Design review of a minibinder against a Bacillota DUF2383 domain-containing protein

The starting design was a 63-residue minibinder that lay with its first and third helices against a largely helical target, a DUF2383 domain-containing protein from Bacillota (possibly just one domain of it).

Target sequence: MNENEEILEYIYQTSNMGMQSTKDLINSLKGKDNKIKKLVEEIEKNYEKYAKETEKLLNRQELKAKPIGMMAKAMSKMSINKEMISDNSDANIADMLIQGLTMGNLELSKHIDNYEKTADKKIINLAKNLKKFGEEYIEKLKNYL

Starting binder sequence: MSREERFERILERPEKIYDLMRPFVDNGDEDALDELIEIASSSSSGTFVYPFFLPFIERRKER

Predicted starting complex, target first:
């Protein structure tokens, strides 16, 4: 497996999971007056953008884009719904999102460090941009803690 | 507790989970995977972290 394929697969999986998780969170907020709603929607749209861009790059390399599995989707949806029943405050939502963005950025940093000099520059830049997105929104999410 | 203090406490969990997942992700250590699943399945603190690493588990098992 080459460096380009490995990085693209990771960005696609992360973006796809982030997109699905934030969509589930947005659905759980329907009818509620949470102030964090717009920020969650921005995060969802950013993940959607990265998933689409990455899918295009995978297709151009004749690589198969693998979405997250149905079991993972079901477990994530149930976990988010259960958590929101227990605590649907803006602070808890920010807590969850900061944890997820941090986890994604830690793995992104590893991929960038491992492959920056050998992988396609456009792909490394995509990874760096996704990392910057995570850092930017972690800072914004702090305002809701 | 201040926002900064709360933020730093929030970061402890994903950083700890990341360190624990490396033996599984890098070397296929199945014992590390079992421990990781138990920790990440926590309904409160782990809700958004668990979904981010579950696709790695599914991808590895397909091999």
């Amino acid at each position: 497996m080459n460096e380009n394929e490995e990085i693209l697969e990771y960005i696609y999986q992360t973006s796809n999971m982030g997109m699905q998780s934030t969509k589930d969170l947005i659905n759980s907020l329907k009818g509620k007056d949470n102030k964090i709603k717009k920020l969650v929607e921005e995060i969802e749209k950013n993940y959607e953008k990265y998933a689409k861009e990455t899918e295009k790059l995978l297709n151009r390399q004749e690589l198969k884009a693998k979405p997250i599995g149905m079991m993972a989707k079901a477990m994530s949806k149930m976990s988010i719904n259960k958590e929101m029943i227990s605590d649907n405050s803006d602070a808890n939502i920010a807590d969850m999102l900061i944890q997820g963005l941090t986890m994604g950025n830690l793995e992104l940093s590893k991929h960038i460090d491992n492959y920056e000099k050998t992988a396609d520059k456009k792909i490394i830049n995509l990874a760096k941009n996704l990392k910057k997105f995570g850092e930017e929104y972690i800072e914004k999410l702090k305002n809701y803690l | 507790m201040s926002r900064e203090e709360r933020f730093e406490r929030i970061l402890e969990r994903p950083e700890k989970i990341y360190d624990l997942m490396r033996p599984f992700v890098d070397n296929g250590d199945e014992d590390a995977l079992d421990e990781l699943i138990e920790i990440a399945s926590s309904s409160s603190s782990g809700t958004f972290v668990y979904p981010f690493f579950l696709p790695f588990i599914e991808r590895r098992k397909e091999r």

Binder helix 1 ran from the target's terminal Leu145 past Ile98 and Gln99 to Met103 and Lys110. Helix 3 covered a neighbouring, methionine-rich surface that included target Met17, Met75 and Met96. All structures and binding outcomes here were computed, not measured. Each candidate was compared with the parent, the best design so far, and its edits were kept only if it replaced that parent. Edited residues always belong to the binder.

1. Ile17 went to Val, Gly46 to Thr and Phe48 to His. Ile17 had touched target Met103, Gly46 had no steady partner, and Phe48 lay among target Ser21, Leu25, Ile80, Met96 and Leu97. The candidate was expected to be a weaker binder and could not be docked with confidence. A polar histidine may have suited that greasy pocket poorly, though any of the edits could have been responsible.

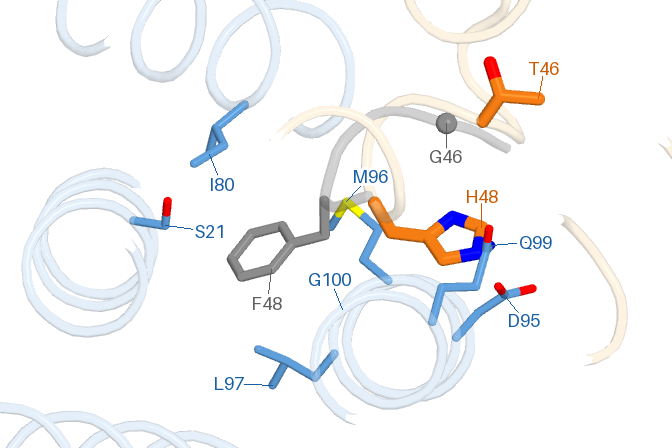
Phe48 to His and Gly46 to Thr, overlaid on the parent's pose near target Ile80, Met96 and Leu97, with old side chains gray, new ones orange and target residues blue. Only one of the repeated predictions is pictured each time, with dashes for its possible hydrogen bonds; the text follows the consensus of the predictions, so the two can differ.

2. Pro55, which rested on target Met17, became Phe. Predicted binding was essentially unchanged. The ring reached target Tyr10, Gln13 and Ile68 instead, while binder Phe52 lost target Thr14, so the edit seemed to trade one set of contacts for another.

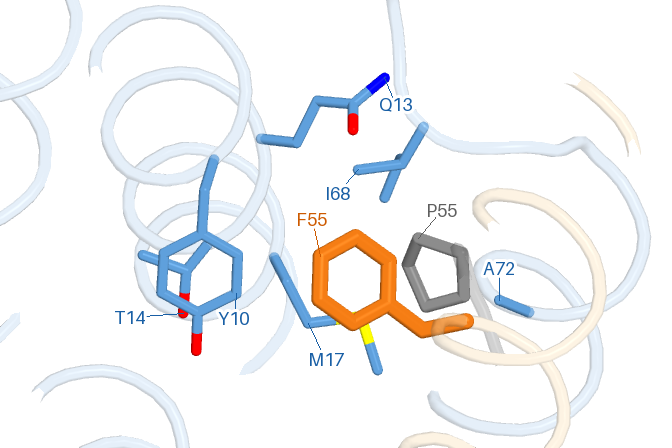
Pro55 to Phe beside target Tyr10, Gln13, Met17 and Ile68.

3. The edits were Ile10 to Tyr, Phe48 to Leu and Phe56 to Ile. Ile10 had nestled among target Asp95, Ile98, Gln99 and Leu145, Phe48 occupied the pocket by target Met96, and Phe56 met target Glu107. Together they were predicted to impair binding, and no reliable pose emerged. Tyrosine may have been too bulky for the enclosed site at position 10, but it was not tested alone.

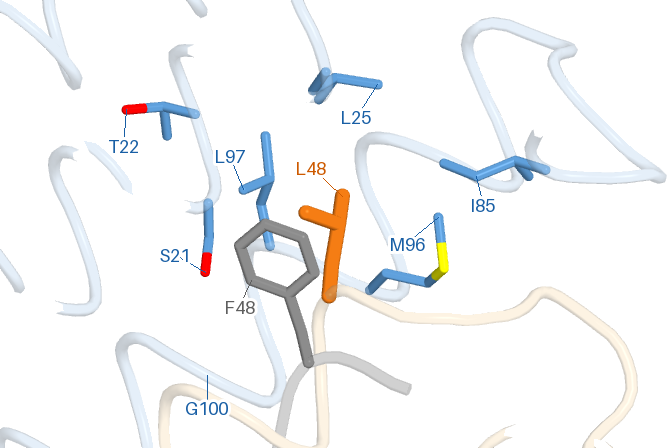
Phe48 to Leu near target Ser21, Leu25, Met96 and Leu97.

4. Arg3, Arg22 and Pro51 each became Lys. Arg3 had hydrogen-bonded to the backbone of target Asn143 and Leu145, Arg22 sat by the like-charged target Lys110, and Pro51 touched target Met17. This set was expected to hurt binding, with the binder's placement left uncertain. Lysine offers fewer hydrogen bonds than arginine, and a charge at position 51 might have been costly to bury.

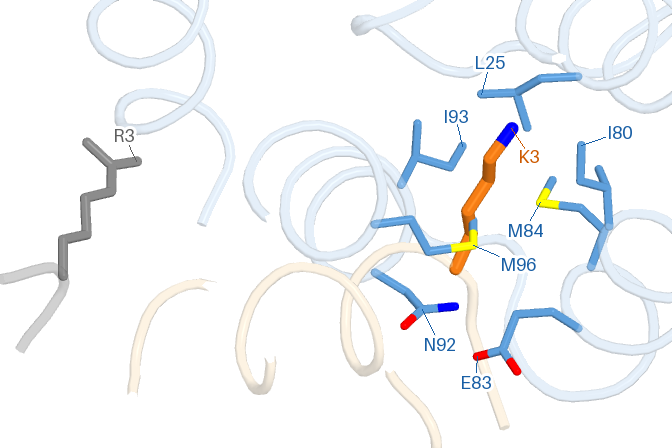
Arg3 to Lys, overlaid on the parent's pose, with target Ile80, Glu83, Asn92 and Met96 drawn.

5. Phe7, which lay against target Ile98, Ile138, Lys142 and Leu145, was changed to Glu. This single edit was predicted to impair binding and left no trustworthy pose. The site probably needed a hydrophobic anchor, and the nearby lysine evidently did not compensate for putting a carboxylate there.

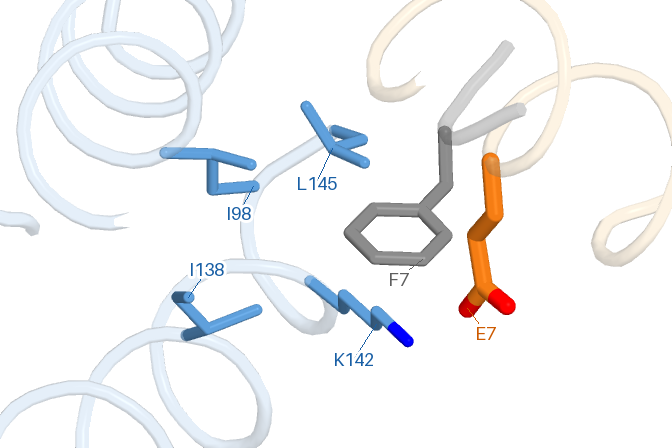
Phe7 to Glu among target Ile98, Ile138, Lys142 and Leu145.

6. This candidate combined Ile17 to Val, Arg22 to Leu and Ser44 to Lys. The old residues had met target Met103, Lys110 and, only faintly, Glu83, respectively. A weaker binder was expected, and the model gave no dependable arrangement. The shorter valine, shared with candidate 1, might have lost its hold on Met103, but the cause remained unresolved.

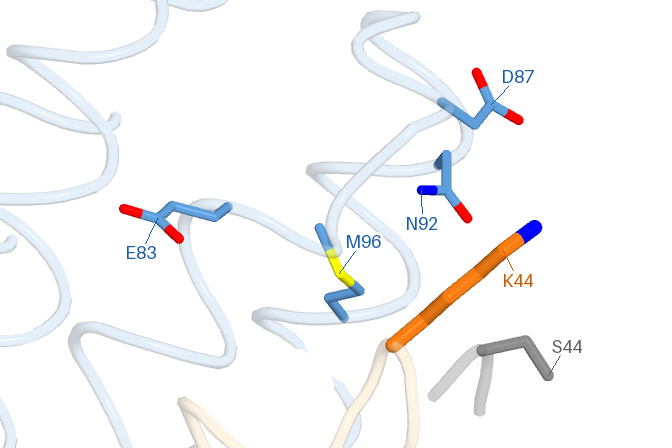
Ser44 to Lys near target Glu83, Asp87 and Asn92.

7. Val49, against target Gln99 and Met103, became Gln, and Pro51, against target Met17, became Val. The pair was expected neither to help nor to hurt. Gln49 hydrogen-bonded to target Gln99, and Val51 added target Ala72, Met75 and Ser76. Binder Tyr18 and Met21 lost target Met103, which may have offset those gains.

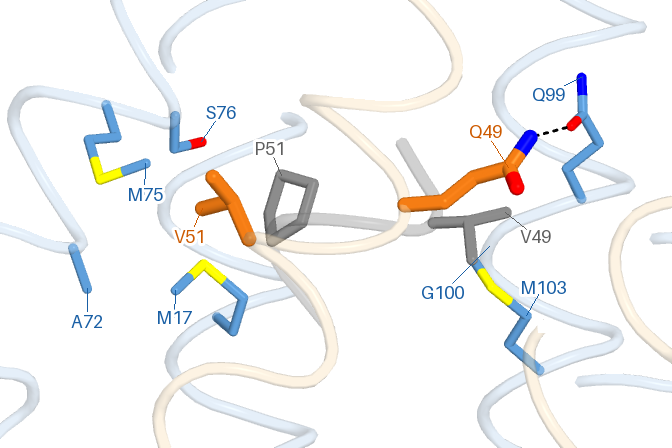
Pro51 to Val and Val49 to Gln with target Met17, Ser76, Gln99 and Met103.

8. Pro14 was edited to Asn and Phe48 to Leu. The proline had touched target Gln99, Thr102 and Met103, while the phenylalanine filled the pocket by target Met96. Binding was predicted to stay about level. Asn14 hydrogen-bonded to target Gln99 and Thr102, and binder Arg13 gained a salt bridge to target Asp95. Leu48 kept only target Ile80 and Met96, suggesting that the pocket did not strictly require an aromatic ring.

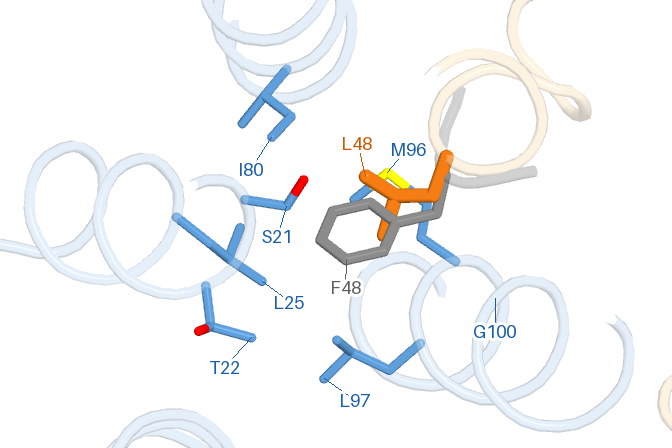
Phe48 to Leu with target Leu25, Ile80, Met96 and Leu97.

9. Arg3 became Gln, Phe7 became Asp and Arg59 became Leu. Arg3 had held the backbone at the target's C-terminus, Phe7 covered the patch around target Ile98 and Ile138, and Arg59 had no regular contact. The edits were predicted to impair binding, and the pose was unreliable. As in candidate 5, an acid on that hydrophobic patch was a likely cause.

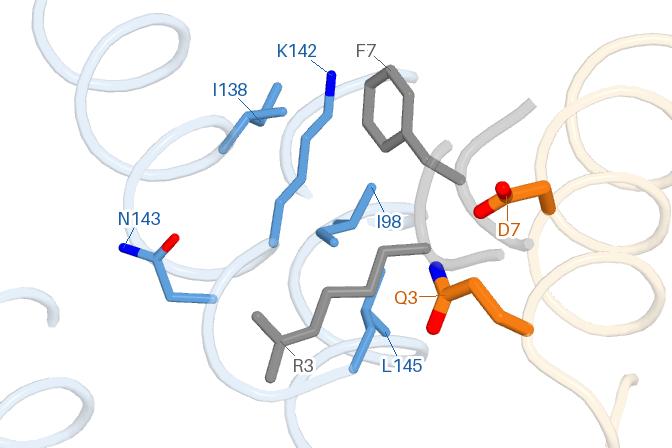
Phe7 to Asp and Arg3 to Gln near target Ile138, Lys142, Asn143 and Leu145.

10. Pro14, lying on target Gln99, Thr102 and Met103, was changed to Ser. The edit was predicted to improve binding, and this candidate became the parent. Ser14 kept target Gln99 and Thr102, binder Arg13 engaged target Asp95 and Gln99, and binder Arg3 gained the backbone of target Lys142, although some contacts with target Met103 disappeared. Removing the rigid proline may have let helix 1 settle differently. The Arg13 salt bridge had also appeared with Asn14, without a net gain, so it was probably only part of the explanation.

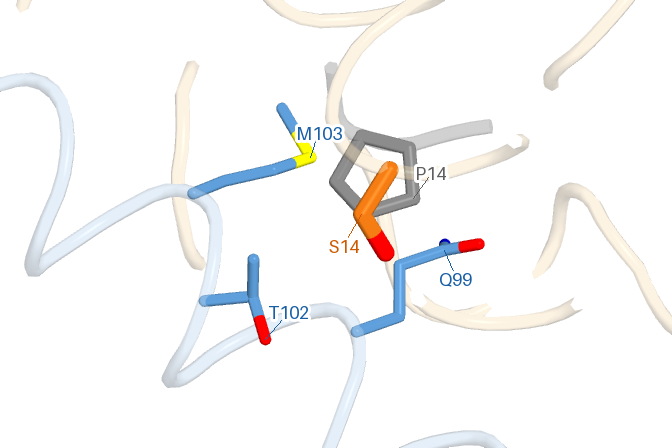
Pro14 to Ser beside target Gln99, Thr102 and Met103.

11. Phe48 went to Leu, Val49 to Ala and Pro51 to Gln. In the new parent, Phe48 touched target Ser21, Ile80, Met96 and Leu97, Val49 touched target Met103, and Pro51 touched target Ser76. The candidate was expected to be a much stronger binder, and all three edits were carried forward. Gln51 hydrogen-bonded to target Ser21 and Ser76, while Leu48 and Ala49 retained target Met96 and Met103. Binder Phe52 moved onto target Met103 and Gly104, and binder Glu4 paired with target Lys142. Smaller side chains and an amide facing the serines may have seated helix 3 better, though no single edit could be credited.

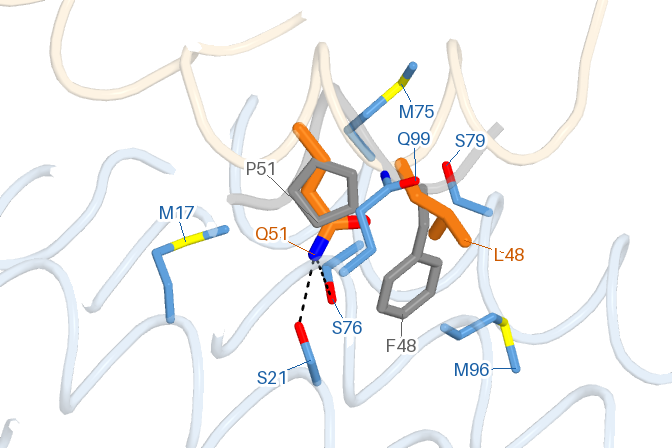
Pro51 to Gln and Phe48 to Leu, with the old binder overlaid on the new pose, near target Met17, Ser21, Ser76 and Met96.

12. Ile10 became Glu, Leu48 returned to Phe and Arg59 became Tyr. Ile10 had sat among target Asp95, Ile98, Gln99 and Leu145, Leu48 on target Met96, and Arg59 on target Met1. These edits were predicted to impair binding severely. Glu10 hydrogen-bonded to target Gln99 but lay close to the like-charged Asp95, and binder Arg13 lost its bonds to both. Phe48 regained target Ser21 and Leu97, and Tyr59 met target Glu6. Repulsion at position 10 was a plausible cause, though not an isolated one.

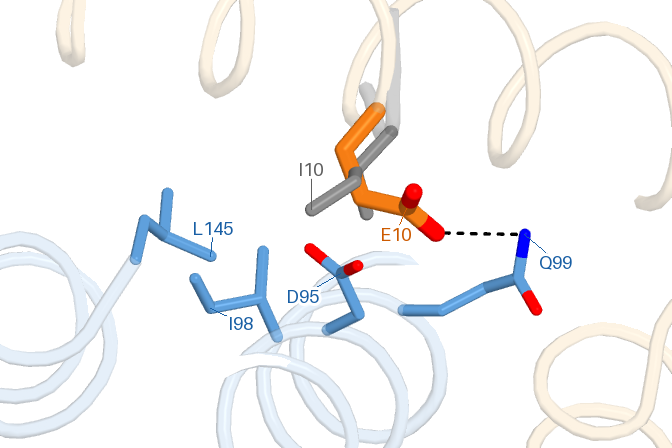
Ile10 to Glu among target Asp95, Ile98, Gln99 and Leu145.

13. Thr47, which only grazed target Ser79, became Ala, and Gln51, hydrogen-bonded to target Ser21 and Ser76, became Asn. The pair was expected to help binding and gave the next parent. Ala47 had no steady partner, and Asn51 simply rested on target Ser76. Farther away, binder Tyr18 gained a hydrogen bond to the backbone of target Leu106. The local contacts did not explain the improvement.

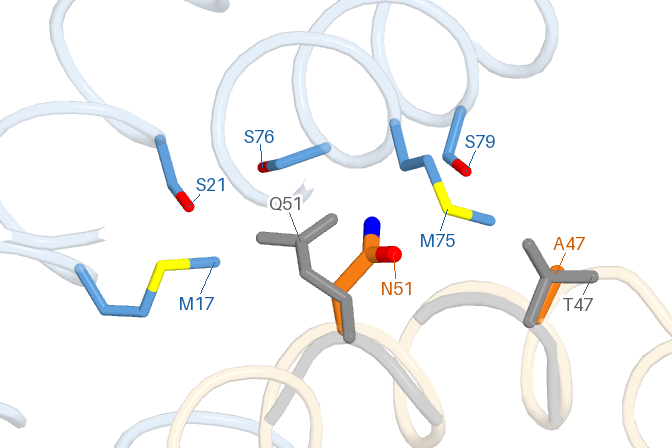
Gln51 to Asn and Thr47 to Ala near target Ser21, Ser76 and Ser79.

14. Gly46, with no consistent contact, was edited to Lys, and Pro55, on target Gln13 and Met17, to Phe. A far weaker binder was expected. Lys46 only brushed target Glu83 and Phe55 added target Tyr10, but the pose shifted, and binder Tyr18 and Ser44 lost their hydrogen bonds to target Leu106 and Glu83. Phe55 had been neutral in candidate 2, so either the lysine was costly or this parent accommodated the ring less well.

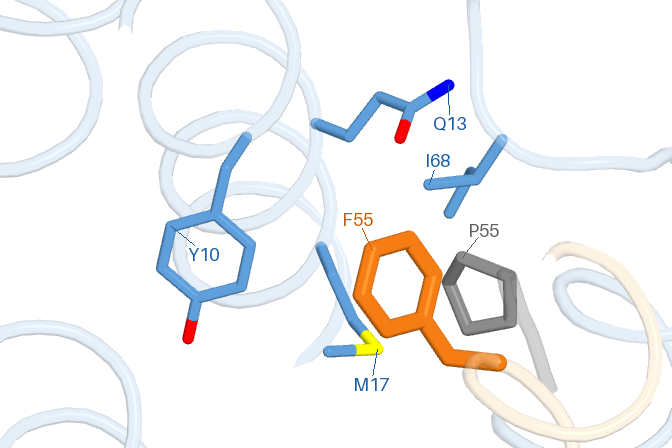
Pro55 to Phe with target Tyr10, Gln13, Met17 and Ile68.

15. The edits were Arg22 to Glu, Asn51 to Ser and Leu54 to Ile. Arg22 had formed a salt bridge with target Glu107 while lying beside Lys110, Asn51 touched target Ser76, and Leu54 covered target Ala72 and Met75. The set was expected to hurt binding greatly. Glu22 paired with target Lys110 and Ser51 hydrogen-bonded to target Ser76, but Ile54 lost target Met75, and binder Phe52 left target Met103 and Gly104. The new polar bonds apparently did not repay the lost packing.

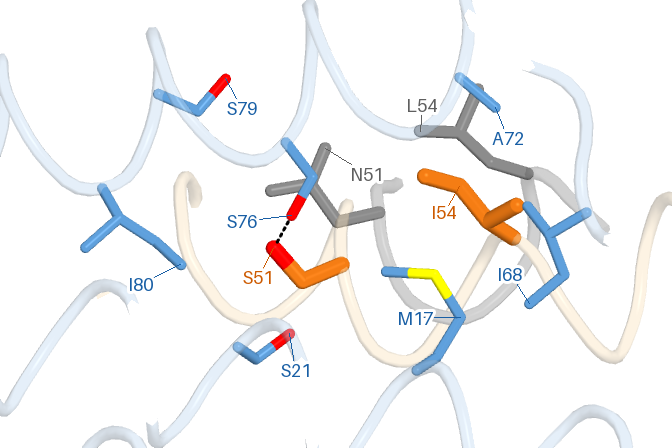
Asn51 to Ser and Leu54 to Ile near target Met17, Ala72 and Ser76.

16. Leu54, on target Ala72 and Met75, became Ala, and Pro55, on target Gln13 and Met17, became Phe. Binding was predicted to be heavily impaired. Ala54 kept the same neighbours and Phe55 added target Tyr10 and Ile68, while binder Ala49 lost target Met103 and Tyr18 lost its backbone bond to target Leu106. Less hydrophobic surface at position 54, extra bulk at 55, or both may have unsettled the fit.

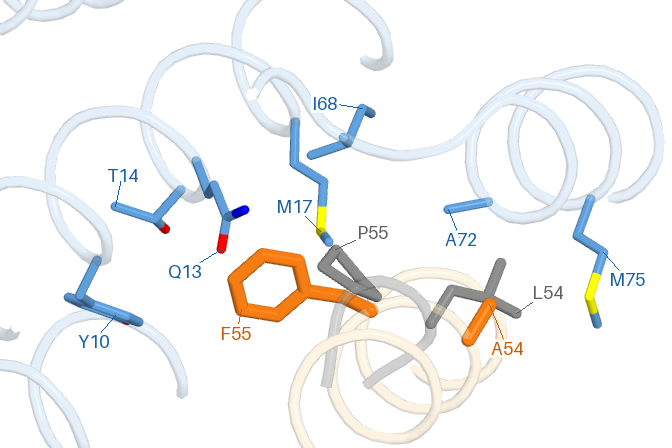
Pro55 to Phe and Leu54 to Ala with target Tyr10, Met17, Ala72 and Met75.

17. Gly46, which lacked a steady partner, became Lys, and Asn51, on target Ser76, returned to Gln. The candidate was expected to be a much weaker binder. Gln51 restored the hydrogen bonds to target Ser21 and Ser76, and Lys46 found no lasting contact. In helix 1, binder Arg3, Arg6 and Ile10 lost contacts with target Lys142, Ala91 and Gln99, respectively. Because Gln51 had been compatible with a large gain in candidate 11, suspicion fell on replacing the glycine, which may have mattered for backbone shape.

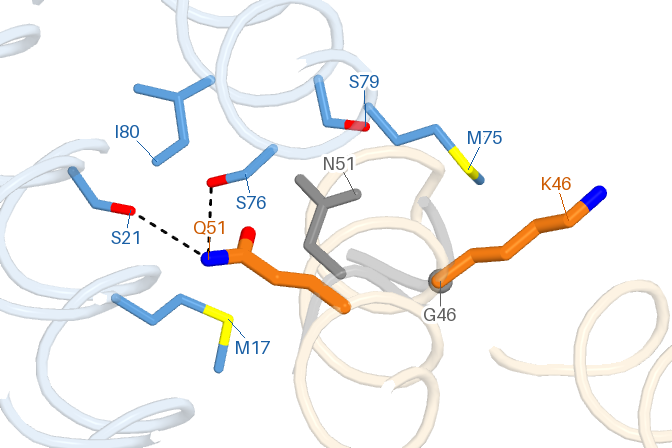
Asn51 to Gln and Gly46 to Lys near target Ser21, Ser76 and Ile80.

The best design was candidate 13, which differed from the start by Pro14 to Ser, Thr47 to Ala, Phe48 to Leu, Val49 to Ala and Pro51 to Asn. It was predicted to bind far better than the start, with a confidently modelled interface.

Final binder sequence: MSREERFERILERSEKIYDLMRPFVDNGDEDALDELIEIASSSSSGALAYNFFLPFIERRKER

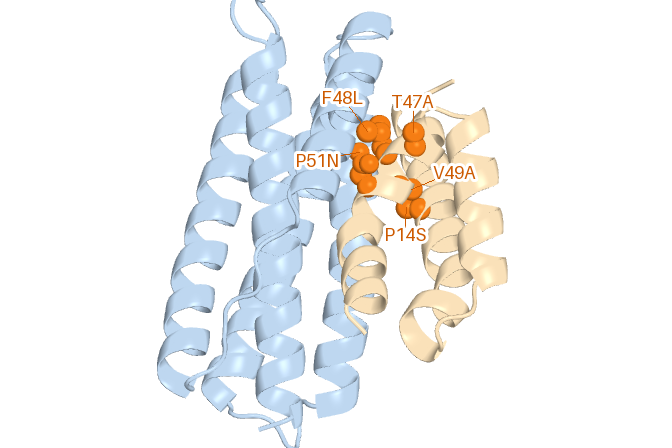
The final complex, with the target pale blue, the binder pale orange and side chains that differ from the start as orange spheres.

On helix 1, the predictions favored hydrophobic Phe7 and Ile10 against the target's Ile98 and Leu145 patch, with a small Ser14 facing target Gln99 and Thr102. Polar contacts surrounded these anchors: binder Arg3 held the target's C-terminal backbone, Arg6 and Arg13 paired with target Asp95, and Tyr18 and Arg22 engaged target Glu107.

On helix 3, they favored compact side chains at positions 47 to 49, with Leu48 on target Met96, and an amide at 51 facing target Ser76. Binder Phe52 covered target Met103, and Leu54 covered target Ala72 and Met75.

The clearest thing to avoid was an acid at position 7. Every candidate that replaced Arg3, Ile10, Ile17, Arg22, Gly46 or Leu54 was also predicted to bind worse, though always alongside other edits, and a ring at position 55 never brought a gain. Overall, the predictions favored preserving the hydrophobic anchors and trimming side chains at the interface over adding bulk or charge to reach new contacts.